# Substitutions in a nanobody against a bacterial peptidase domain protein

The target is a bacterial protein containing a peptidase S24/S26A/S26B/S26C domain. Its binding site consists mainly of strands and neighboring loops, with a mixture of nonpolar and charged side chains.

Target sequence: MSEGSCGNEPFALRVLGDSMSPEFEEGHIIIIDPDGRAVSGAYVLAQMNGEYIFRQLHIENDRYYLKPLNANYPTLEISGFSDIHGVIVQRAGRRRSERKHYD

Starting nanobody sequence: QLQLVESGGGLVQPGGSLRLSCEASGFTDGLYPMYWYRQAPGKQRELVAFITVDGTTRYADSVKGRFTISRDNAKNTVYLQMNSLRPEDTAIYYCVTRTLSDGRIKEYWGKGTPVTVSS

The predicted pose of the binder on its target:
Amino acid sequence: MSEGSCGNEPFALRVLGDSMSPEFEEGHIIIIDPDGRAVSGAYVLAQMNGEYIFRQLHIENDRYYLKPLNANYPTLEISGFSDIHGVIVQRAGRRRSERKHYD
Amino acid sequence: QLQLVESGGGLVQPGGSLRLSCEASGFTDGLYPMYWYRQAPGKQRELVAFITVDGTTRYADSVKGRFTISRDNAKNTVYLQMNSLRPEDTAIYYCVTRTLSDGRIKEYWGKGTPVTVSS
């Protein structure tokens, strides 16, 4: 990850797993903008304890949470924007109908 | 195990063209986002282009208008058509993909295919 995909350029990842189902299914491609504006409700790539995690950011009373869309996974608290690696700006799938942009 | 094998590199004169191929093997169920990176001697690796499963593409400014990335999903192959080549395009070109699983981003890199642009 630190090579070539960290920095100002957007990059793409294939999603494996179901923590963000149903909005992001396994096999979907997510495009991450490392310079994207992380606001409450945005989907973000964050790093915790040396591991990357893909979640919805929730900001409440100046506290920052990473929420899964799949209720079988825990909500986690983070220190703040310093833990966020980028903002998901697009989803892609096998068909163009699965394409979605996120603001 | 997912493997990426590049081909098509070589020696070409300025203004010439080359078409690089990247064949992916070890796929079990699907398509991956595919990137081309390049690294010139003594320089850092840089992104050239990427393409998603649905055909969305992006290019580095230095190659926009000259290079075209495409894919053939039936063959699990990604291509980089390089036109109007310049000496500064000289580099080893790498095919790359990335996944996110179990809290880890995994990067898969091919061994590279060298491209030399010179008189």

Numbering runs sequentially along each chain rather than by an antibody scheme. All structures and effects described here are computed, and none has been confirmed by experiment. Each mutant is made from, and compared with, the current lead, which at first is the starting nanobody.

## D54->W

Binder D54, in CDR2, forms a salt bridge with target R99. Here tryptophan is examined in its place, and predicted binding is diminished. The mutant has no reliable pose, so the cause is uncertain, though the bulky indole may be hard to accommodate. D54 stays.

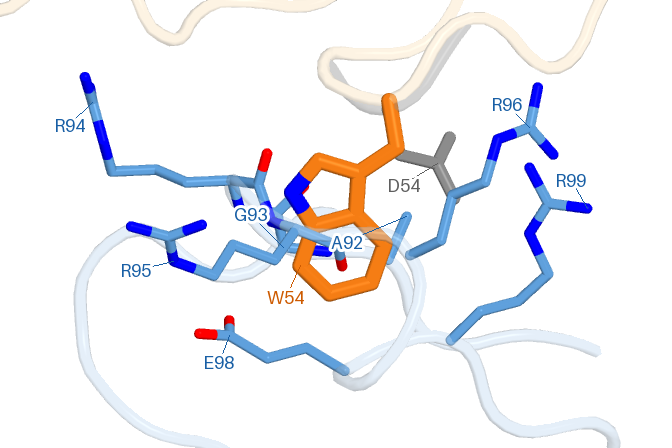
D54->W is laid onto the earlier design's pose near target R94 and R99, with the old side chain gray, the new one orange and target residues blue. Throughout, dashed lines are the polar contacts of just the one model drawn; a bond that most other predictions lack is treated as absent in the text.

## G30->Q

Binder G30, in CDR1, makes no steady contact with the target. The modeled complex suggests that G30->Q leaves binding essentially unchanged. The glutamine only grazes target R94, while binder T99 gains contact with target R14. Position 30 appears peripheral, and glycine is retained.

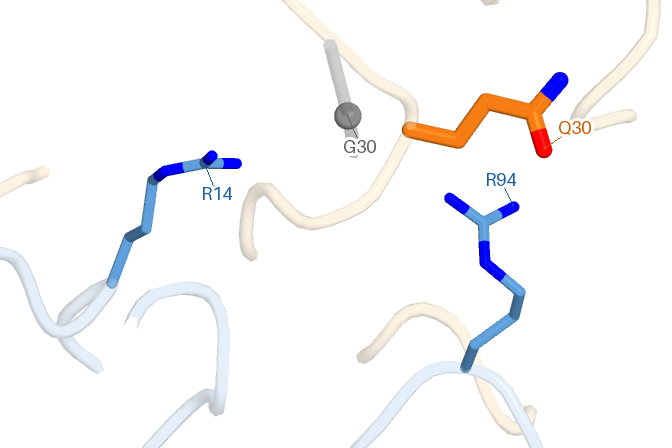
G30->Q is shown with target R14 and R94.

## R58->H

Binder R58, in CDR2, rests against target P10. In the R58->H mutant, the predicted hold on the target is much stronger. Histidine keeps the P10 contact and hydrogen bonds to target E9, while binder L31, F50 and T99 gain contacts with target G27, P10 and R14, respectively.

Removing the long, charged arginine may let the whole interface settle, so the new hydrogen bond need not be the cause. This mutant becomes the current lead.

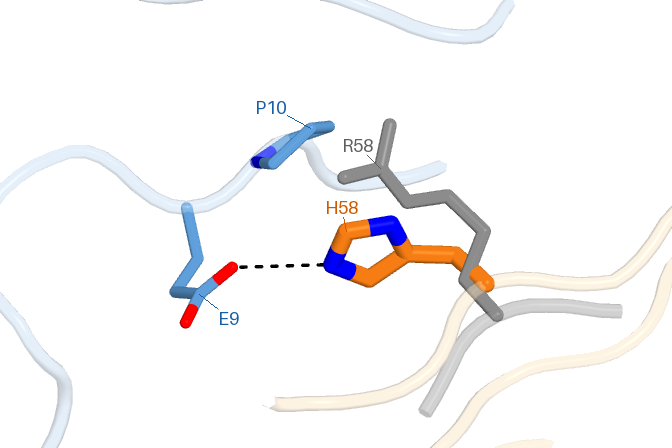
R58->H is shown with target E9 and P10.

## F50->P

Binder F50, in CDR2, lies against target P10, F11, A12 and I31. The binder with F50->P is expected to bind far less avidly than the current lead, and it cannot be placed on the target with confidence. Proline removes a broad nonpolar surface and may also distort the binder's strand, since it lacks a backbone NH. F50 stays.

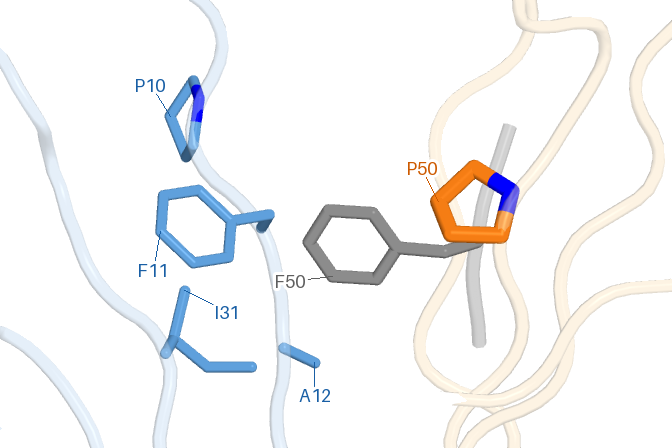
F50->P is shown with target P10, F11, A12 and I31.

## L31->I

Binder L31, in CDR1, touches target G27 and R94 and makes a backbone hydrogen bond to target R14. When its isomer isoleucine is examined, predicted binding is unaffected. The same contacts persist, joined by one with target I29. The two nonpolar side chains seem interchangeable here, and the current lead stands.

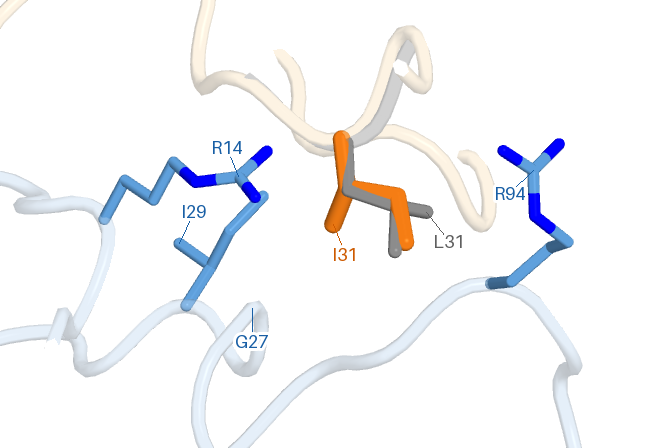
L31->I is shown with target R14, G27, I29 and R94.

## R98->K

Binder R98, in CDR3, contacts target L13 and pairs its backbone with that of target R14. The modeled complex suggests that R98->K tightens binding. Lysine preserves both the charge and these interactions, so the contacts do not explain the gain. The substitution is carried forward alongside H58.

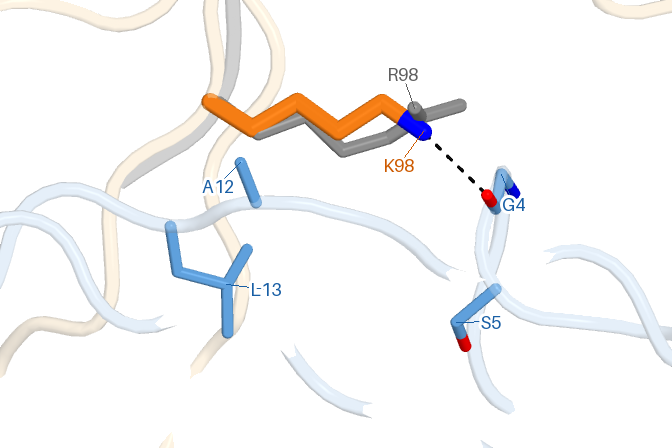
R98->K is shown with target G4, S5, A12 and L13.

## L31->N

Binder L31 presents a nonpolar side chain to target G27 and R94, while its backbone bonds to target R14. In the L31->N mutant, the computed hold on the target is stronger. Asparagine keeps the R14 bond, hydrogen bonds to the backbone of G27, and fits against target I29, G93 and R94.

Nearby, binder T28 gains a hydrogen bond to target R14. Binder T56 takes over from T52 in touching target I31, and loses its bond to target R99. A compact amide probably suits the exposed target backbone better than leucine does. N31 joins the current lead.

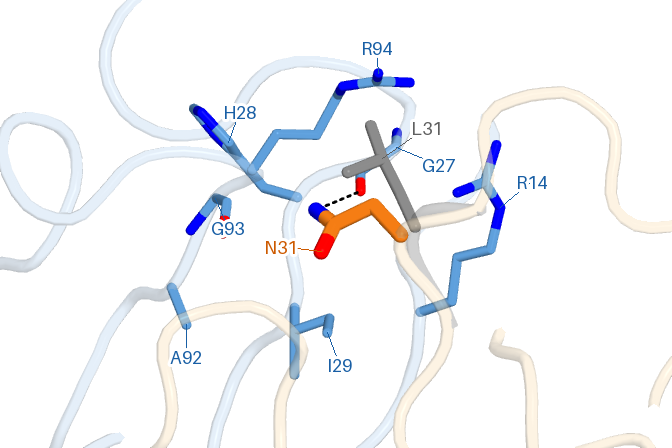
L31->N is shown with target R14, G27, I29, G93 and R94.

## T99->R

Binder T99, in CDR3, sits against target R14 and L16. With T99->R, the binder is predicted to bind far less avidly than the current lead. Arginine touches the same residues, but binder T28 loses its bond to R14, and binder N31 and T56 lose contact with target G93 and I31, respectively. A long cation beside R14 plausibly brings both repulsion and crowding. The substitution is dropped.

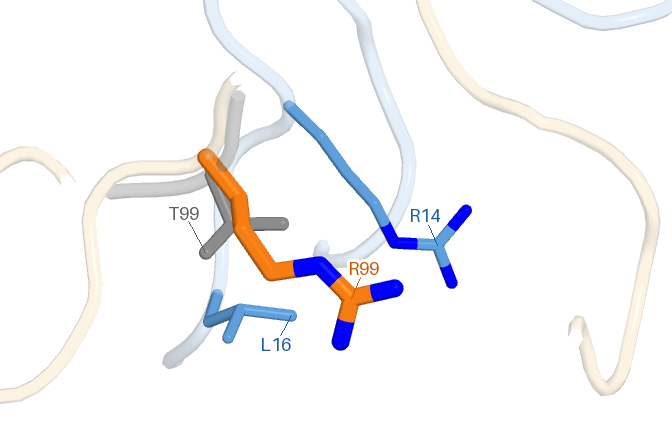
T99->R is shown with target R14 and L16.

## T56->I

Binder T56, in CDR2, contacts target I31 and Q90 and hydrogen bonds to the latter. Here isoleucine is examined, and modeled binding is essentially unaffected. It touches target I31, Q90 and R99 without the hydrogen bond. Binder D54 gains packing against R99, while binder F50 and V53 lose contact with target P10 and R94, respectively. Gains and losses may cancel, and T56 is retained.

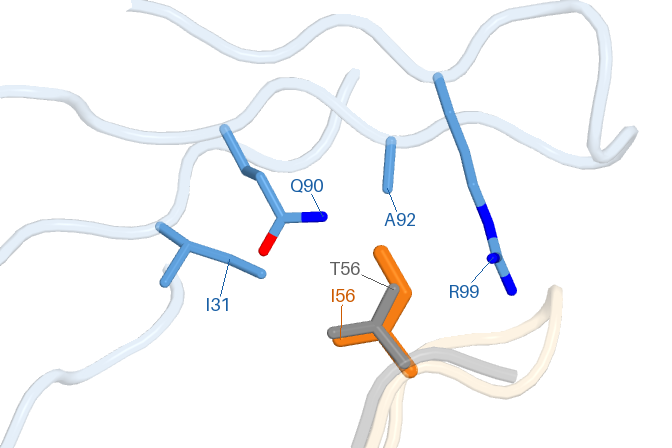
T56->I is shown with target I31, Q90, A92 and R99.

## N31->T

Binder N31 hydrogen bonds to target R14 and G27 and lies against target I29, G93 and R94. The modeled complex suggests that N31->T loosens binding. Threonine keeps these hydrogen bonds and adds another to R14, but no longer reaches I29 or G93. Binder V53 shifts from target R94 to I29, and binder T56 leaves target I31.

Hydrogen bonding alone thus seems insufficient, and the shape and reach of asparagine probably matter too. N31 stays.

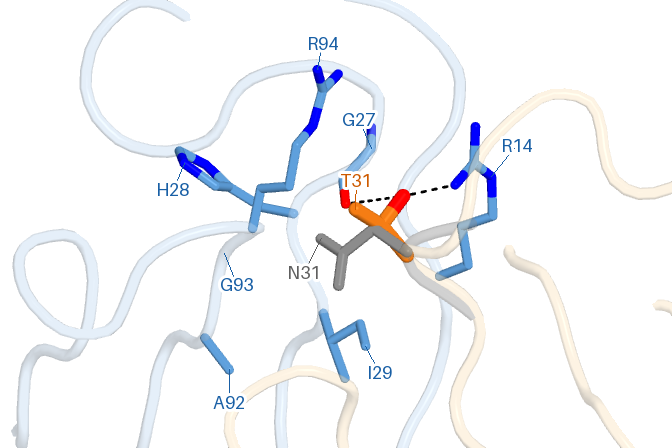
N31->T is shown with target R14, G27, I29, G93 and R94.

## I105->R

Binder I105, in CDR3, nestles against target L13 and Y52. In the I105->R mutant, the predicted hold on the target is much weaker. Arginine still touches both residues, and binder D102 even gains a hydrogen bond to target S19 and a salt bridge with target R55. The cost of placing a charge on a nonpolar patch likely outweighs these additions. I105 is kept.

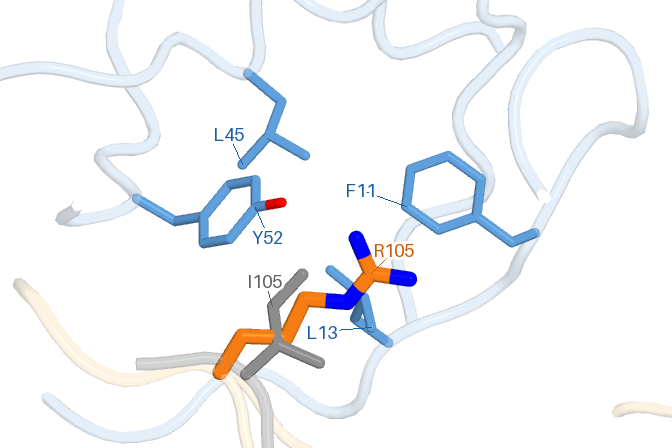
I105->R is shown with target F11, L13, L45 and Y52.

## H58->Y

Binder H58 hydrogen bonds to target E9 and rests on target P10. The binder with H58->Y is expected to bind about as avidly as the current lead. Tyrosine lies against both residues without the hydrogen bond, which suggests that this bond is dispensable. The current lead keeps histidine.

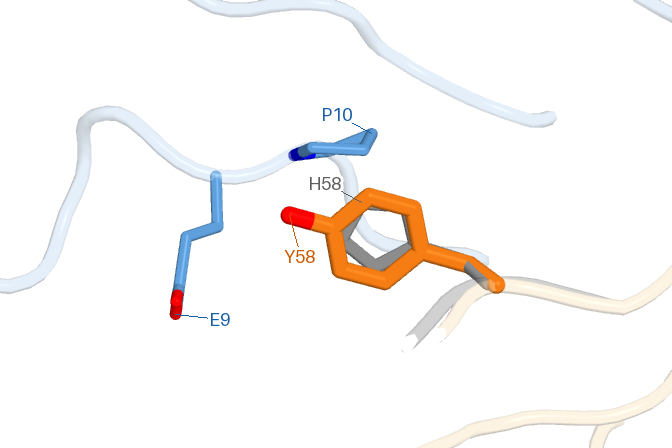
H58->Y is shown with target E9 and P10.

## Y32->R

Binder Y32, in CDR1, lies against target R14. Here arginine is examined, and predicted binding is about the same. The new side chain still contacts R14 despite their like charges. Binder D29 gains packing against R14, while binder T28, N31 and F50 lose interactions with target R14, I29 and P10, respectively.

Arginine may preserve enough of tyrosine's broad contact surface, with the acidic D29 softening the repulsion. Y32 is retained.

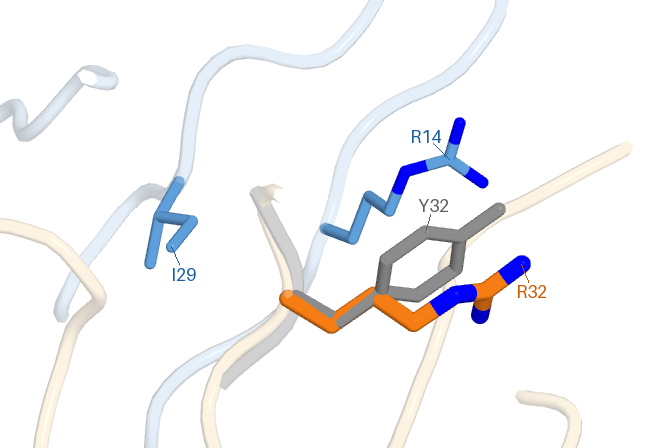
Y32->R is shown with target R14 and I29.

## D54->Y

In the current lead, binder D54 holds target R99 through a salt bridge and a backbone hydrogen bond. The modeled complex suggests that D54->Y does not appreciably change binding. Tyrosine instead lies along target R94, R95 and R96. Binder D102 gains a salt bridge with target R55, and binder S101 loses contact with target L16.

Packing along the arginines apparently compensates for the lost bonds, so the poorer result with tryptophan, in the starting background, is unlikely to reflect lost charge alone. D54 stays.

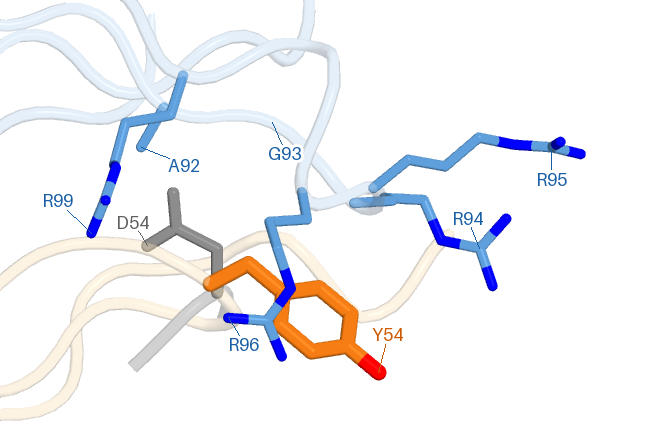
D54->Y is shown with target R94, R95, R96 and R99.

## H58->N

The ring of binder H58 engages target E9 and P10. In the H58->N mutant, the computed hold on the target is essentially unchanged. Asparagine only brushes P10, and binder F50 also loses contact there, while binder T56 gains a hydrogen bond to target R99.

Since histidine, tyrosine and asparagine perform alike, the earlier gain at this position probably came mostly from removing arginine. H58 remains in the current lead.

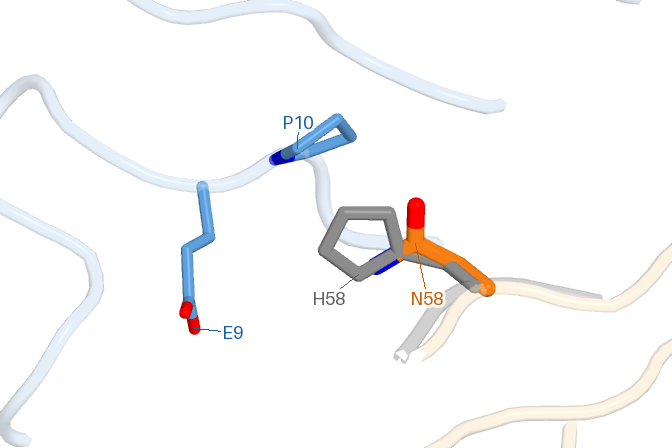
H58->N is shown with target E9 and P10.

## T99->V

Binder T99 contacts target R14 and L16, and T99->V exchanges its hydroxyl for a methyl group. This mutant is predicted to bind more avidly than the current lead. The contact partners are unchanged, but valine may present a better nonpolar surface to L16 and the aliphatic stem of R14, without the length and charge of arginine. V99 is carried forward.

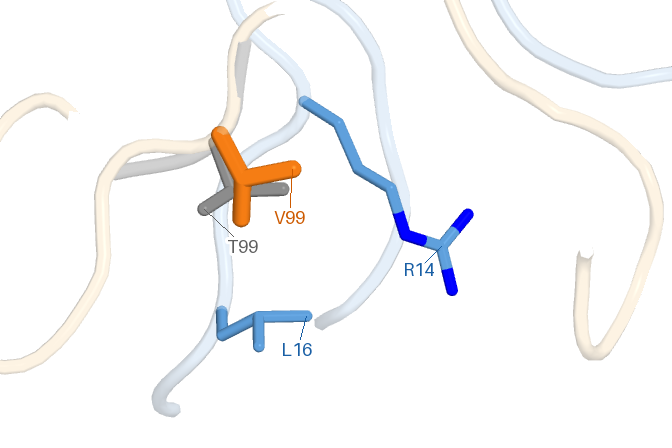
T99->V is shown with target R14 and L16.

## Y32->D

Binder Y32 sets an aromatic side chain against target R14. When aspartate is examined here, predicted binding is greatly diminished. A salt bridge with R14 does form, but binder N31 loses its hydrogen bonds to target R14 and G27 and its contact with target I29, bonding to target R94 instead.

The short aspartate may pull CDR1 out of position. Given that arginine is tolerated, side chain size seems to matter more here than complementary charge. Y32 stays.

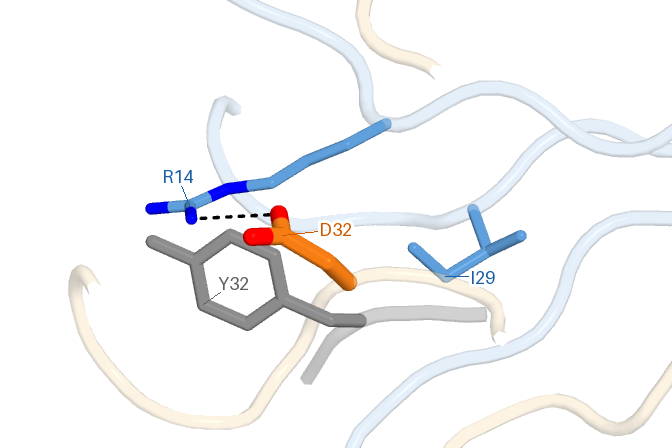
Y32->D is shown with target R14 and I29.

## L100->G

Binder L100, in CDR3, contacts target L13 and pairs its backbone with target R14 and L16. The modeled complex suggests that L100->G loosens binding sharply. Glycine keeps only the R14 bond. Binder N31 also loses its interactions with target G27, I29 and G93, although binder T52 and V53 gain some packing. Losing the leucine probably both uncovers a nonpolar patch and makes the paired backbone too flexible. L100 is kept.

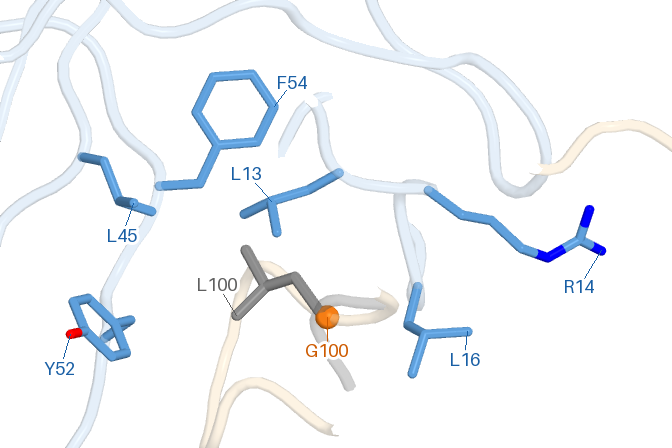
L100->G is shown with target L13, R14, L16, L45, Y52 and F54.

## The combination of L31->N, R58->H, R98->K and T99->V

The best design in the series carries these four substitutions. It is predicted to bind far better than the starting nanobody, and its interface is modeled with confidence.

Final nanobody sequence: QLQLVESGGGLVQPGGSLRLSCEASGFTDGNYPMYWYRQAPGKQRELVAFITVDGTTHYADSVKGRFTISRDNAKNTVYLQMNSLRPEDTAIYYCVTKVLSDGRIKEYWGKGTPVTVSS

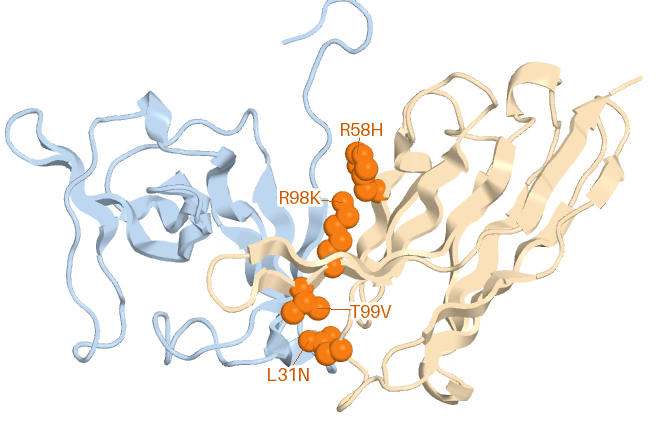
The final complex is shown with the target pale blue, the binder pale orange and the side chains that differ from the start as orange spheres.

## What this target asks of a binder

The predictions favor a CDR3 that pairs its backbone with target R14, L16 and Y52 and covers the adjacent nonpolar surface. Binder L100 and I105 supply hydrophobic bulk against target L13, and a small nonpolar valine does best of the residues tried at position 99. Lysine is preferred to arginine at position 98, for reasons the contacts do not reveal.

In CDR1, they favor asparagine at position 31, where it combines hydrogen bonds to the target backbone with close packing, and a large side chain at position 32 against target R14. In CDR2, they favor keeping F50 over target F11, A12 and I31, although only proline is compared with it. Other binder positions are more permissive: 54 accepts aspartate or tyrosine, 56 threonine or isoleucine, and 58 histidine, tyrosine or asparagine.

The predictions disfavor arginine at binder positions 58, 99 and 105, aspartate at 32, proline at 50 and glycine at 100, and less severely tryptophan at 54 and threonine in place of N31. On this target, an added salt bridge or hydrogen bond is not expected to compensate for a poor fit.